Fitting a nanobody to serine acetyltransferase

The site on serine acetyltransferase from Curtobacterium poses a problem of shape and polarity. It is made mostly of loops, where small residues and exposed backbone lie among methionine, isoleucine and tyrosine side chains, with basic residues nearby. A binder has to cover the nonpolar surface without crowding it or leaving polar groups short of partners. Every structure and outcome here comes from a structural model, so the effects are plausible predictions that no experiment has checked.

Target sequence: MTGIDIPRTVEIGPRLMIHHFGGIIIHPQAQIGADCVLRHGVTIGERREGGGVPIIEDNVTFGAYAQVFGPIRVGSGATLAAMAVVIDDVAPGTTVIGAPAKPTGRRDA

Starting nanobody sequence: QVQLVESGGGLVQAGDSLRLSCAASGLTSSILIMGWFRQAPGREREFVASINWDDGSTYGTDSVKGRFAISRDNAKNTMYLQMNSLKPEDTAVYYCAAVVLGEDGDVPDYWGQGTQVTVSS

This is the structural model for those sequences.
């Protein structure tokens, strides 16, 4: 056991990059597209028991300790900053930060 | 270059309190979120608490809930961790981390060198 809990049933696209294996936990029903990057401490799972799990599209970058929960879709090319807690859909190409995660392009900018 | 410096660690007895500080310097843009992590010997580094820089709202792990409080001084670019009712299992190196807004809209993260907290029974 390498400090990573990725069940064999997880559908993962090619070329997944894991920079550090510590503390990565992925729900068995999660789906992860191609060319994604995971750092240590990432969690992908249910928000509520039986409530569904995330679908991660292609080219998503997960910062250290990013957490993604629930029946949401993380769009292609998204960046989830370190420490982000993602509980809502993330549009393609969007960078989100914070707990709960929000896009960096705030309305006042 | 962005640098994070932790301070306030030390050796204390079970039941004591400590306050950690993390000062950010070398910033050319806004802090987005800061957080505290800890690593005990032989264990994985684990998340403790974080604070959103825009509105000051906080998020913390259950293991320290009610005992630790995270706060910030926005003007000083400094985050604090008030640790109360310390237990021997809180013994760890405590690290701070920050995510800042980058030049091209990226969100680089930076990590401090850590400060030792030792709680004896």
């Amino acid at each position: 056991m390498t400090g990573i809990d990725i069940p064999r049933t997880v559908e993962i696209g090619p070329r997944l990059m894991i920079h550090h294996f510590g503390g990565i936990i992925i729900h068995p029903q999660a789906q992860i597209g191609a060319d994604c990057v995971l750092r240590h401490g990432v969690t992908i799972g249910e928000r509520r028991e039986g409530g569904g799990v995330p679908i991660i599209e292609d080219n998503v970058t997960f910062g250290a300790y990013a957490q993604v929960f629930g029946p949401i879709r993380v769009g292609s090319g998204a960046t989830l900053a370190a420490m982000a807690v993602v509980i809502d859909d993330v549009a393609p190409g969007t960078t989100v930060i914070g707990a709960p995660a929000k896009p960096t392009g705030r309305r006042d900018a | 270059q962005v640098q994070l410096v932790e301070s306030g660690g030390g050796l204390v007895q079970a039941g004591d309190s400590l306050r950690l500080s993390c000062a950010a310097s070398g910033l050319t843009s806004s802090i987005l979120i800061m957080g505290w992590f800890r690593q005990a010997p032989g264990r994985e580094r684990e998340f403790v608490a974080s604070i959103n820089w825009d509105d000051g709202s906080t998020y913390g792990t259950d293991s320290v809930k009610g005992r630790f409080a995270i706060s910030r001084d926005n003007a000083k670019n400094t985050m604090y961790l008030q640790m109360n009712s310390l237990k021997p299992e809180d013994t760890a190196v405590y690290y701070c981390a920050a995510v800042v807004l980058g030049e091209d809209g990226d969100v680089p993260d930076y990590w401090g060198q850590g400060t030792q907290v030792t709680v004896s029974s």

Residues are numbered sequentially along each chain, without an antibody numbering scheme. At the start, the binder's CDR1 lies against target M83, I97 and G98, its CDR2 reaches target V85 and A99, and its CDR3 covers target A81 to M83, T95 and I97. Framework residues surround target Y65. All edits are to the binder, and each trial is compared with the parent sequence, meaning the best design so far.

What happens with N52I in CDR2 and G105S in CDR3? Predicted affinity falls sharply, and the parent sequence stays. Binder N52 hydrogen-bonds to the backbone of target A99, whereas isoleucine has no polar group to offer and rests against target G98. The new serine only grazes target T95 and R106, where glycine had no steady contact. The lost hydrogen bond is a likely cost, though the two edits are not separated.

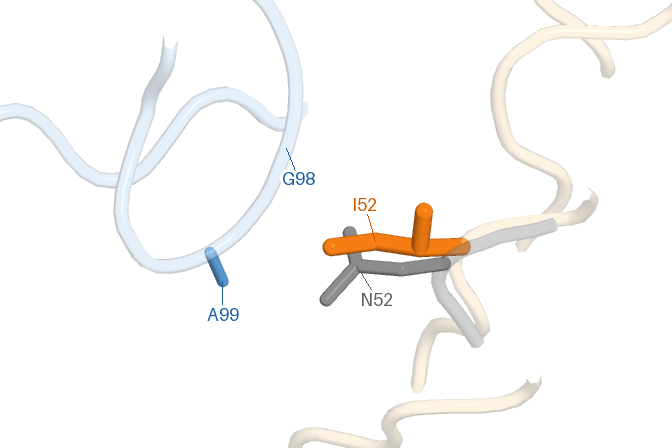
N52I beside target G98 and A99, with the old side chain in gray, the new one in orange and target residues in blue. Only one of the repeated predictions is pictured each time, with dashes for its possible hydrogen bonds; a bond that most other predictions lack is treated as absent in the text.

How does I33V, which shortens a CDR1 side chain by one carbon, fare? Predicted affinity rises, and this design becomes the parent sequence. Isoleucine touches target M83 and G98, while valine keeps M83 and meets target I97 instead. The smaller branched side chain probably settles more easily between these two hydrophobic residues.

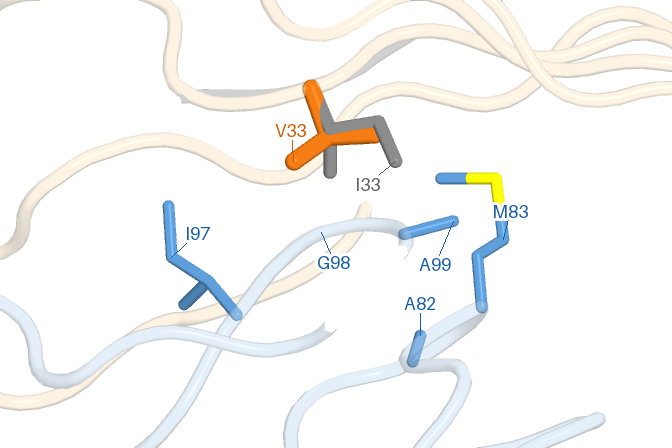
I33V with target M83, I97 and G98.

What does L32F do when paired with V33I, a return to isoleucine? The pair is computed to be strongly unfavorable and is dropped. Phenylalanine touches target I97, as leucine does, but I33 exchanges target M83 and I97 for G98. Despite small gains elsewhere, binder D109 also loses the salt bridge it makes to target R39 in the parent sequence. Undoing the previous edit probably explains part of the fall, and the ring may add crowding.

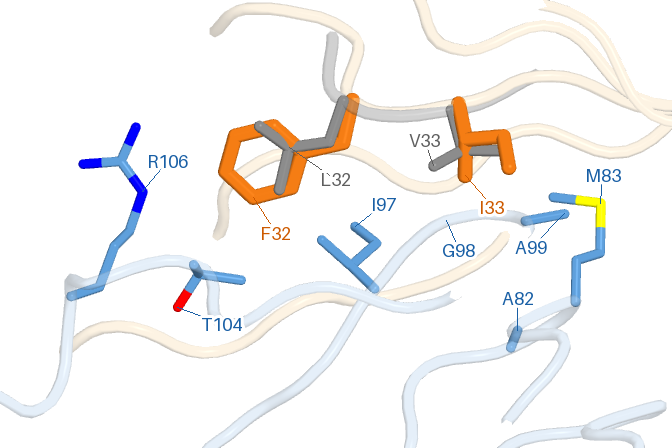
V33I and L32F near target M83, I97 and G98.

And L32N by itself? Predicted affinity drops steeply, so leucine stays. Asparagine still lies against target I97, but presents a polar amide to a hydrocarbon side chain, which is likely a poor match. Binder V33 also loses target M83, while binder V99 picks up target I97.

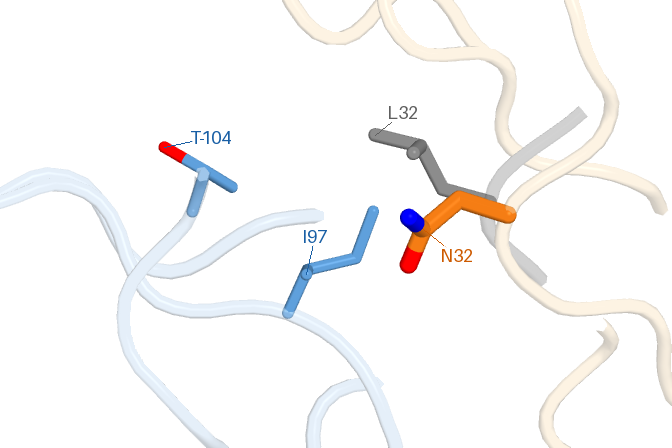
L32N next to target I97 and T104.

What comes of Y59F, which removes a hydroxyl in CDR2? Predicted affinity is essentially unchanged, and the parent sequence keeps its tyrosine. Either ring covers target V85 and A99, suggesting that the ring does the work here and the hydroxyl adds little. Binder E44 slips away from target G22 with no evident penalty.

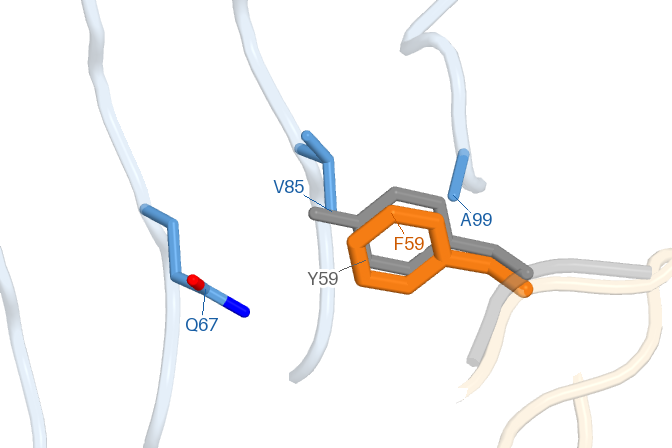
Y59F with target Q67, V85 and A99.

How does CDR3 respond to V99I? The edit is computed to be very unfavorable and is not kept. Binder V99 sits against target A82, and isoleucine retains that contact while also reaching target M83. The contacts alone do not explain the fall, although the extra carbon may strain an already close fit.

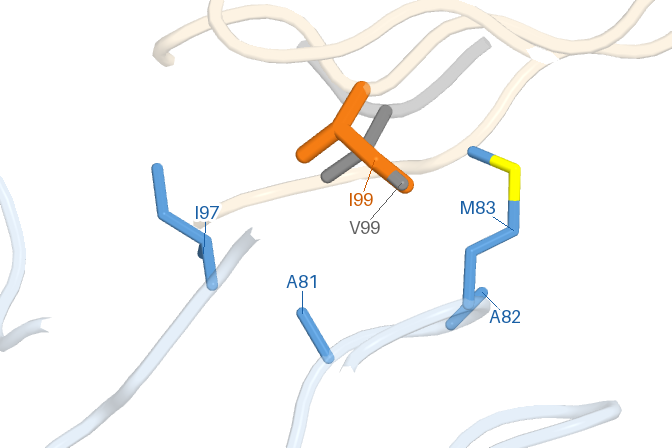
V99I near target A82 and M83.

What follows from combining Y59G with D109P in CDR3? Predicted affinity falls a long way, leaving the parent sequence in place. Glycine gives up the ring that covers target V85 and A99, and only skims A99 and P100. Proline trades the aspartate's salt bridge to target R39 and contact with A82 for target Y65 and M83. The binder shifts, bringing its F47 onto target Q67 and V85. Either edit could be responsible on this evidence.

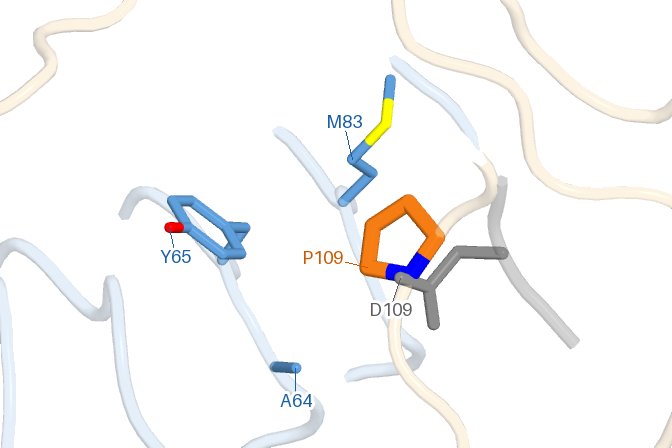
D109P with target A64, Y65 and M83, the old binder laid onto the new pose.

What about G35Y in CDR1 together with N52Q? The combination is computed to be highly unfavorable and is discarded. In the parent sequence, binder G35 lies just within reach of target M83, and N52 bonds to the backbone of target A99. The edited binder cannot be placed reliably, so its new contacts are unknown. A tyrosine might not fit in a glycine's space, and glutamine might overshoot the backbone.

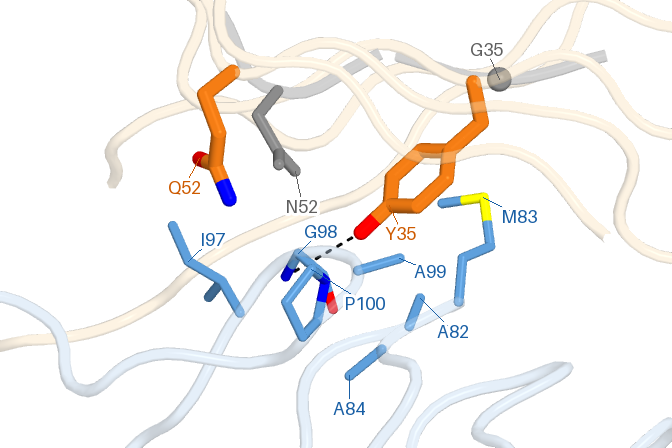
N52Q and G35Y, with target M83, G98 and A99.

What is the effect of N52V alone? Predicted affinity falls, and asparagine stays. Valine cannot make the hydrogen bond to target A99 and touches target R107 instead, while binder V107 loses target I97. As a single edit, this is more direct evidence that the amide at binder position 52 suits the target's exposed backbone.

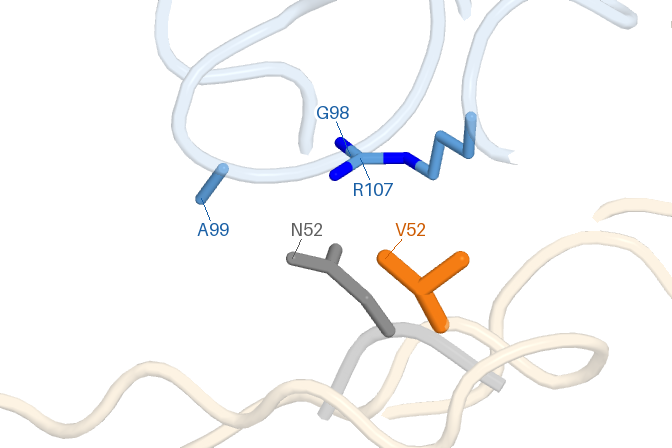
N52V among target G98, A99 and R107.

How do V33F and D109E perform together? Predicted affinity is much lower, and neither is kept. Phenylalanine retains target M83 and spreads over G98 and A99, but leaves I97. Glutamate keeps target A82 yet loses the salt bridge to R39, so preserving a charge need not preserve its pairing. Ring bulk and the broken bridge may both contribute.

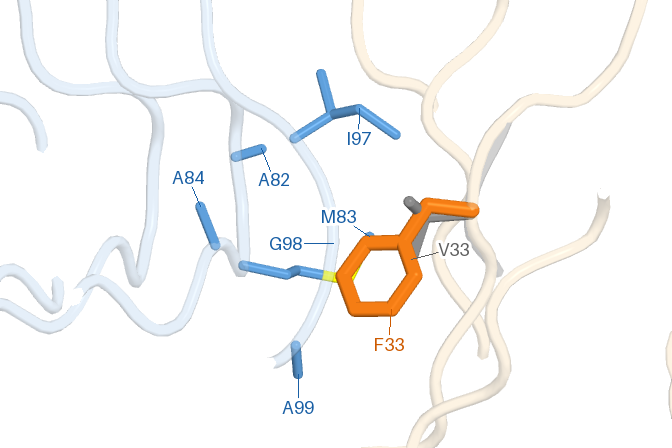
V33F with target M83, I97, G98 and A99.

What results from enlarging two CDR3 residues with V99L and V107W? The pair is computed to be unfavorable and is set aside. Leucine adds target I97 to its contact with A82, and tryptophan adds target T104 and A109 to A81, T95 and I97. However, the binder shifts, and its L32 and V33 lose target I97, with V33 also leaving M83. The larger CDR3 side chains seem to gain surface at the expense of CDR1.

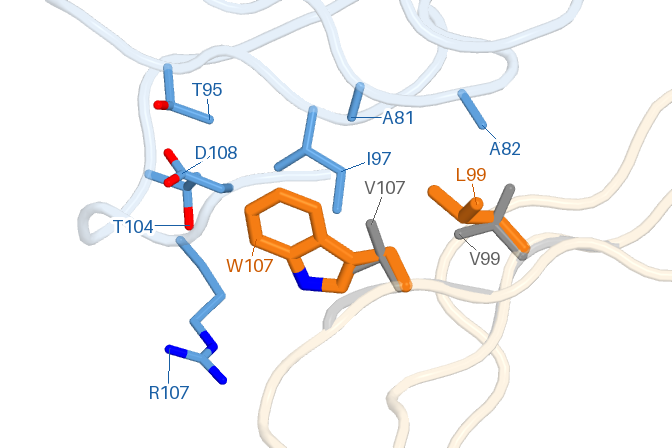
V107W and V99L near target A82, I97 and T104, the old binder laid onto the new pose.

Where do D55I in CDR2 and A97V in CDR3 lead? Predicted affinity falls heavily, so the parent sequence stands. Binder D55 is marginally in touch with target K102, while isoleucine finds no lasting partner. At binder position 97, both alanine and valine meet target M83. The contacts change too little to explain the result, though crowding the methionine and removing an acid near the lysine are both possible costs.

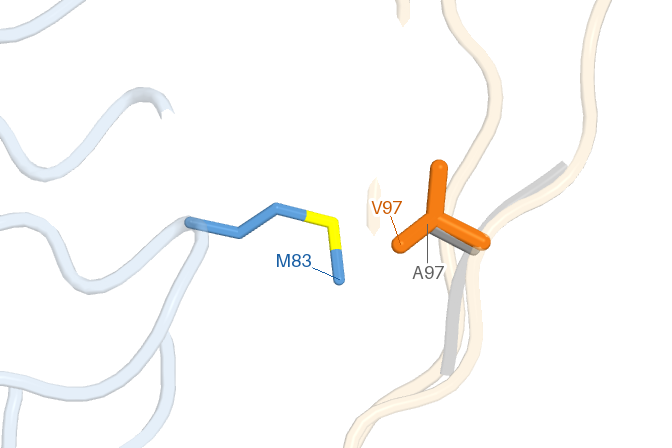
A97V beside target M83.

What do S50L and N52D do in CDR2? Together they lower predicted affinity and are not carried forward. Leucine reaches target M83 and A99, where serine only brushes A99. Binder D52 forms a salt bridge with target K102, as does D55, but the backbone hydrogen bond to target A99 disappears and binder V33 loses target M83. The new charge pairs apparently fail to repay these losses.

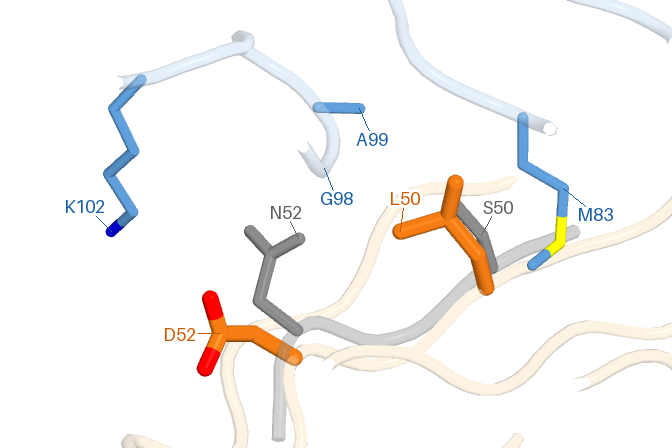
N52D and S50L with target M83, A99 and K102.

What happens when G35S accompanies D109P? Predicted affinity rises, and both edits enter the parent sequence. Serine, like glycine, is only lightly in touch with target M83. Proline again gives up target R39 and A82 to lie against Y65 and M83, whose nonpolar surfaces suit its ring. The binder shifts: its V33 gains target A99 and its F37 gains target Q67, while L32 and V33 loosen from target I97 and F37 leaves M83. Neither edit can take sole credit, but the result suggests that Y59G was the main liability in the earlier proline trial.

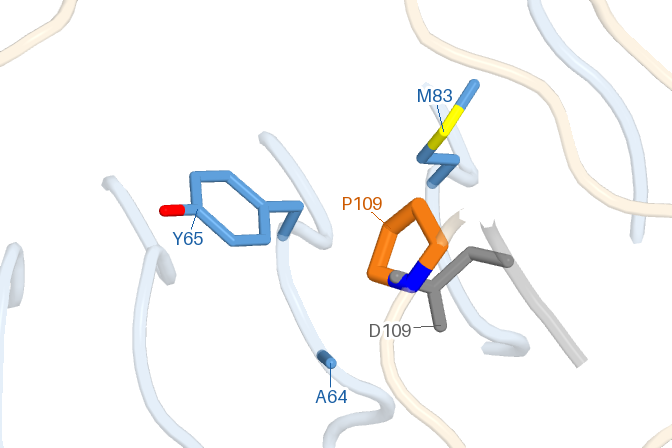
D109P against target A64, Y65 and M83, the old binder laid onto the new pose.

How does this parent sequence take D55W and T58D in CDR2? They are computed to be strongly unfavorable and are dropped. Binder D55 now has a salt bridge to target K102, which tryptophan loses without finding another steady contact. Binder position 58 stays at the edge of target P100 with either residue. Binder S50 also loses its hydrogen bond to the backbone of target A99, and V33 leaves A99 too, suggesting a wider loosening around this loop.

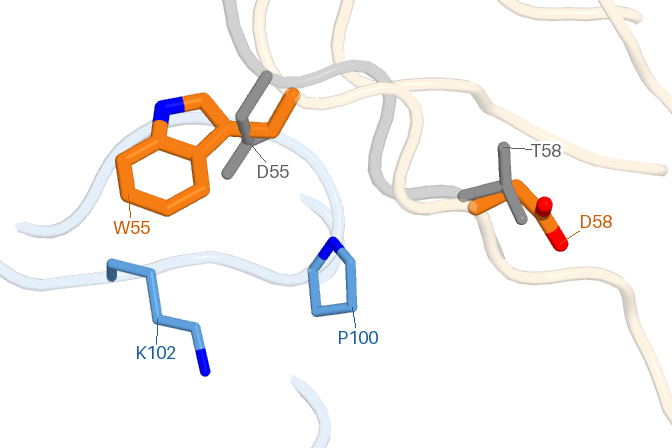
D55W and T58D near target P100 and K102.

What is the outcome of L32N with S50N? Predicted affinity declines steeply, and the parent sequence is retained. Binder position 32 has only a faint contact with target I97 before and after. Binder N50 still touches target A99 but lacks serine's hydrogen bond to its backbone, and binder N52 loses its bond to the backbone of target P100. The longer side chain may disrupt this network, but L32N was costly alone and may share the blame.

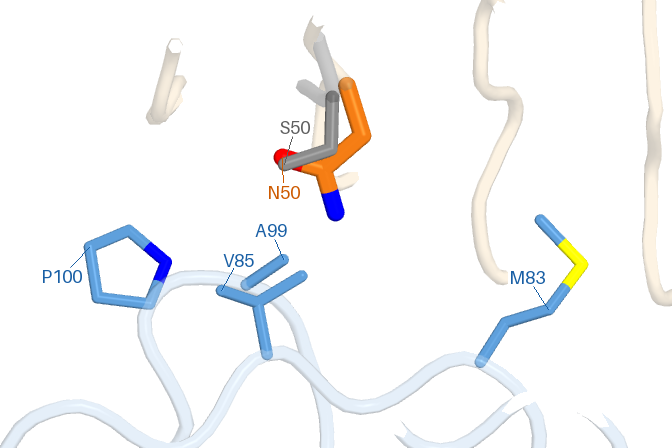
S50N with target M83, V85, A99 and P100.

The best design overall carries I33V, G35S and D109P. Its predicted affinity is far above that of the starting nanobody, and its interface is modelled with confidence.

Final nanobody sequence: QVQLVESGGGLVQAGDSLRLSCAASGLTSSILVMSWFRQAPGREREFVASINWDDGSTYGTDSVKGRFAISRDNAKNTMYLQMNSLKPEDTAVYYCAAVVLGEDGDVPPYWGQGTQVTVSS

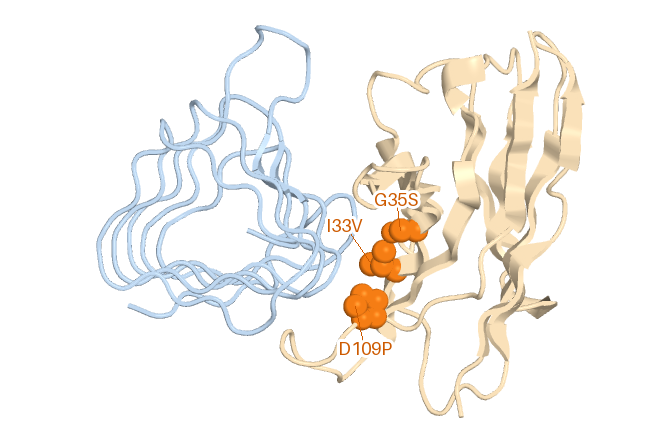
The whole final complex, with the target in pale blue, the binder in pale orange and side chains that differ from the start as orange spheres.

The predictions favor compact nonpolar side chains around target A82 and M83: valine at binder positions 33 and 99, and alanine at 97. Proline at binder 109, favored together with serine at 35, joins framework F37 and W111 around target Y65. Binder 59 appears to need an aromatic ring, with tyrosine and phenylalanine about equal where compared. In the final model it shares target F69 and V85 with binder F47.

Along the backbone of target A99 and P100, the predictions favor short hydrogen-bonding side chains, serine at binder 50 and asparagine at 52. Binder D55 and D106 supply acids for target K102 and R39, although D106 is never varied. The changes to avoid are extra bulk near target M83, asparagine in place of binder L32, and loss of the amide at binder 52, bearing in mind that much of the evidence on bulk comes from paired edits. On this surface, the model favors close fit and well-placed hydrogen bonds over simply touching more of the target.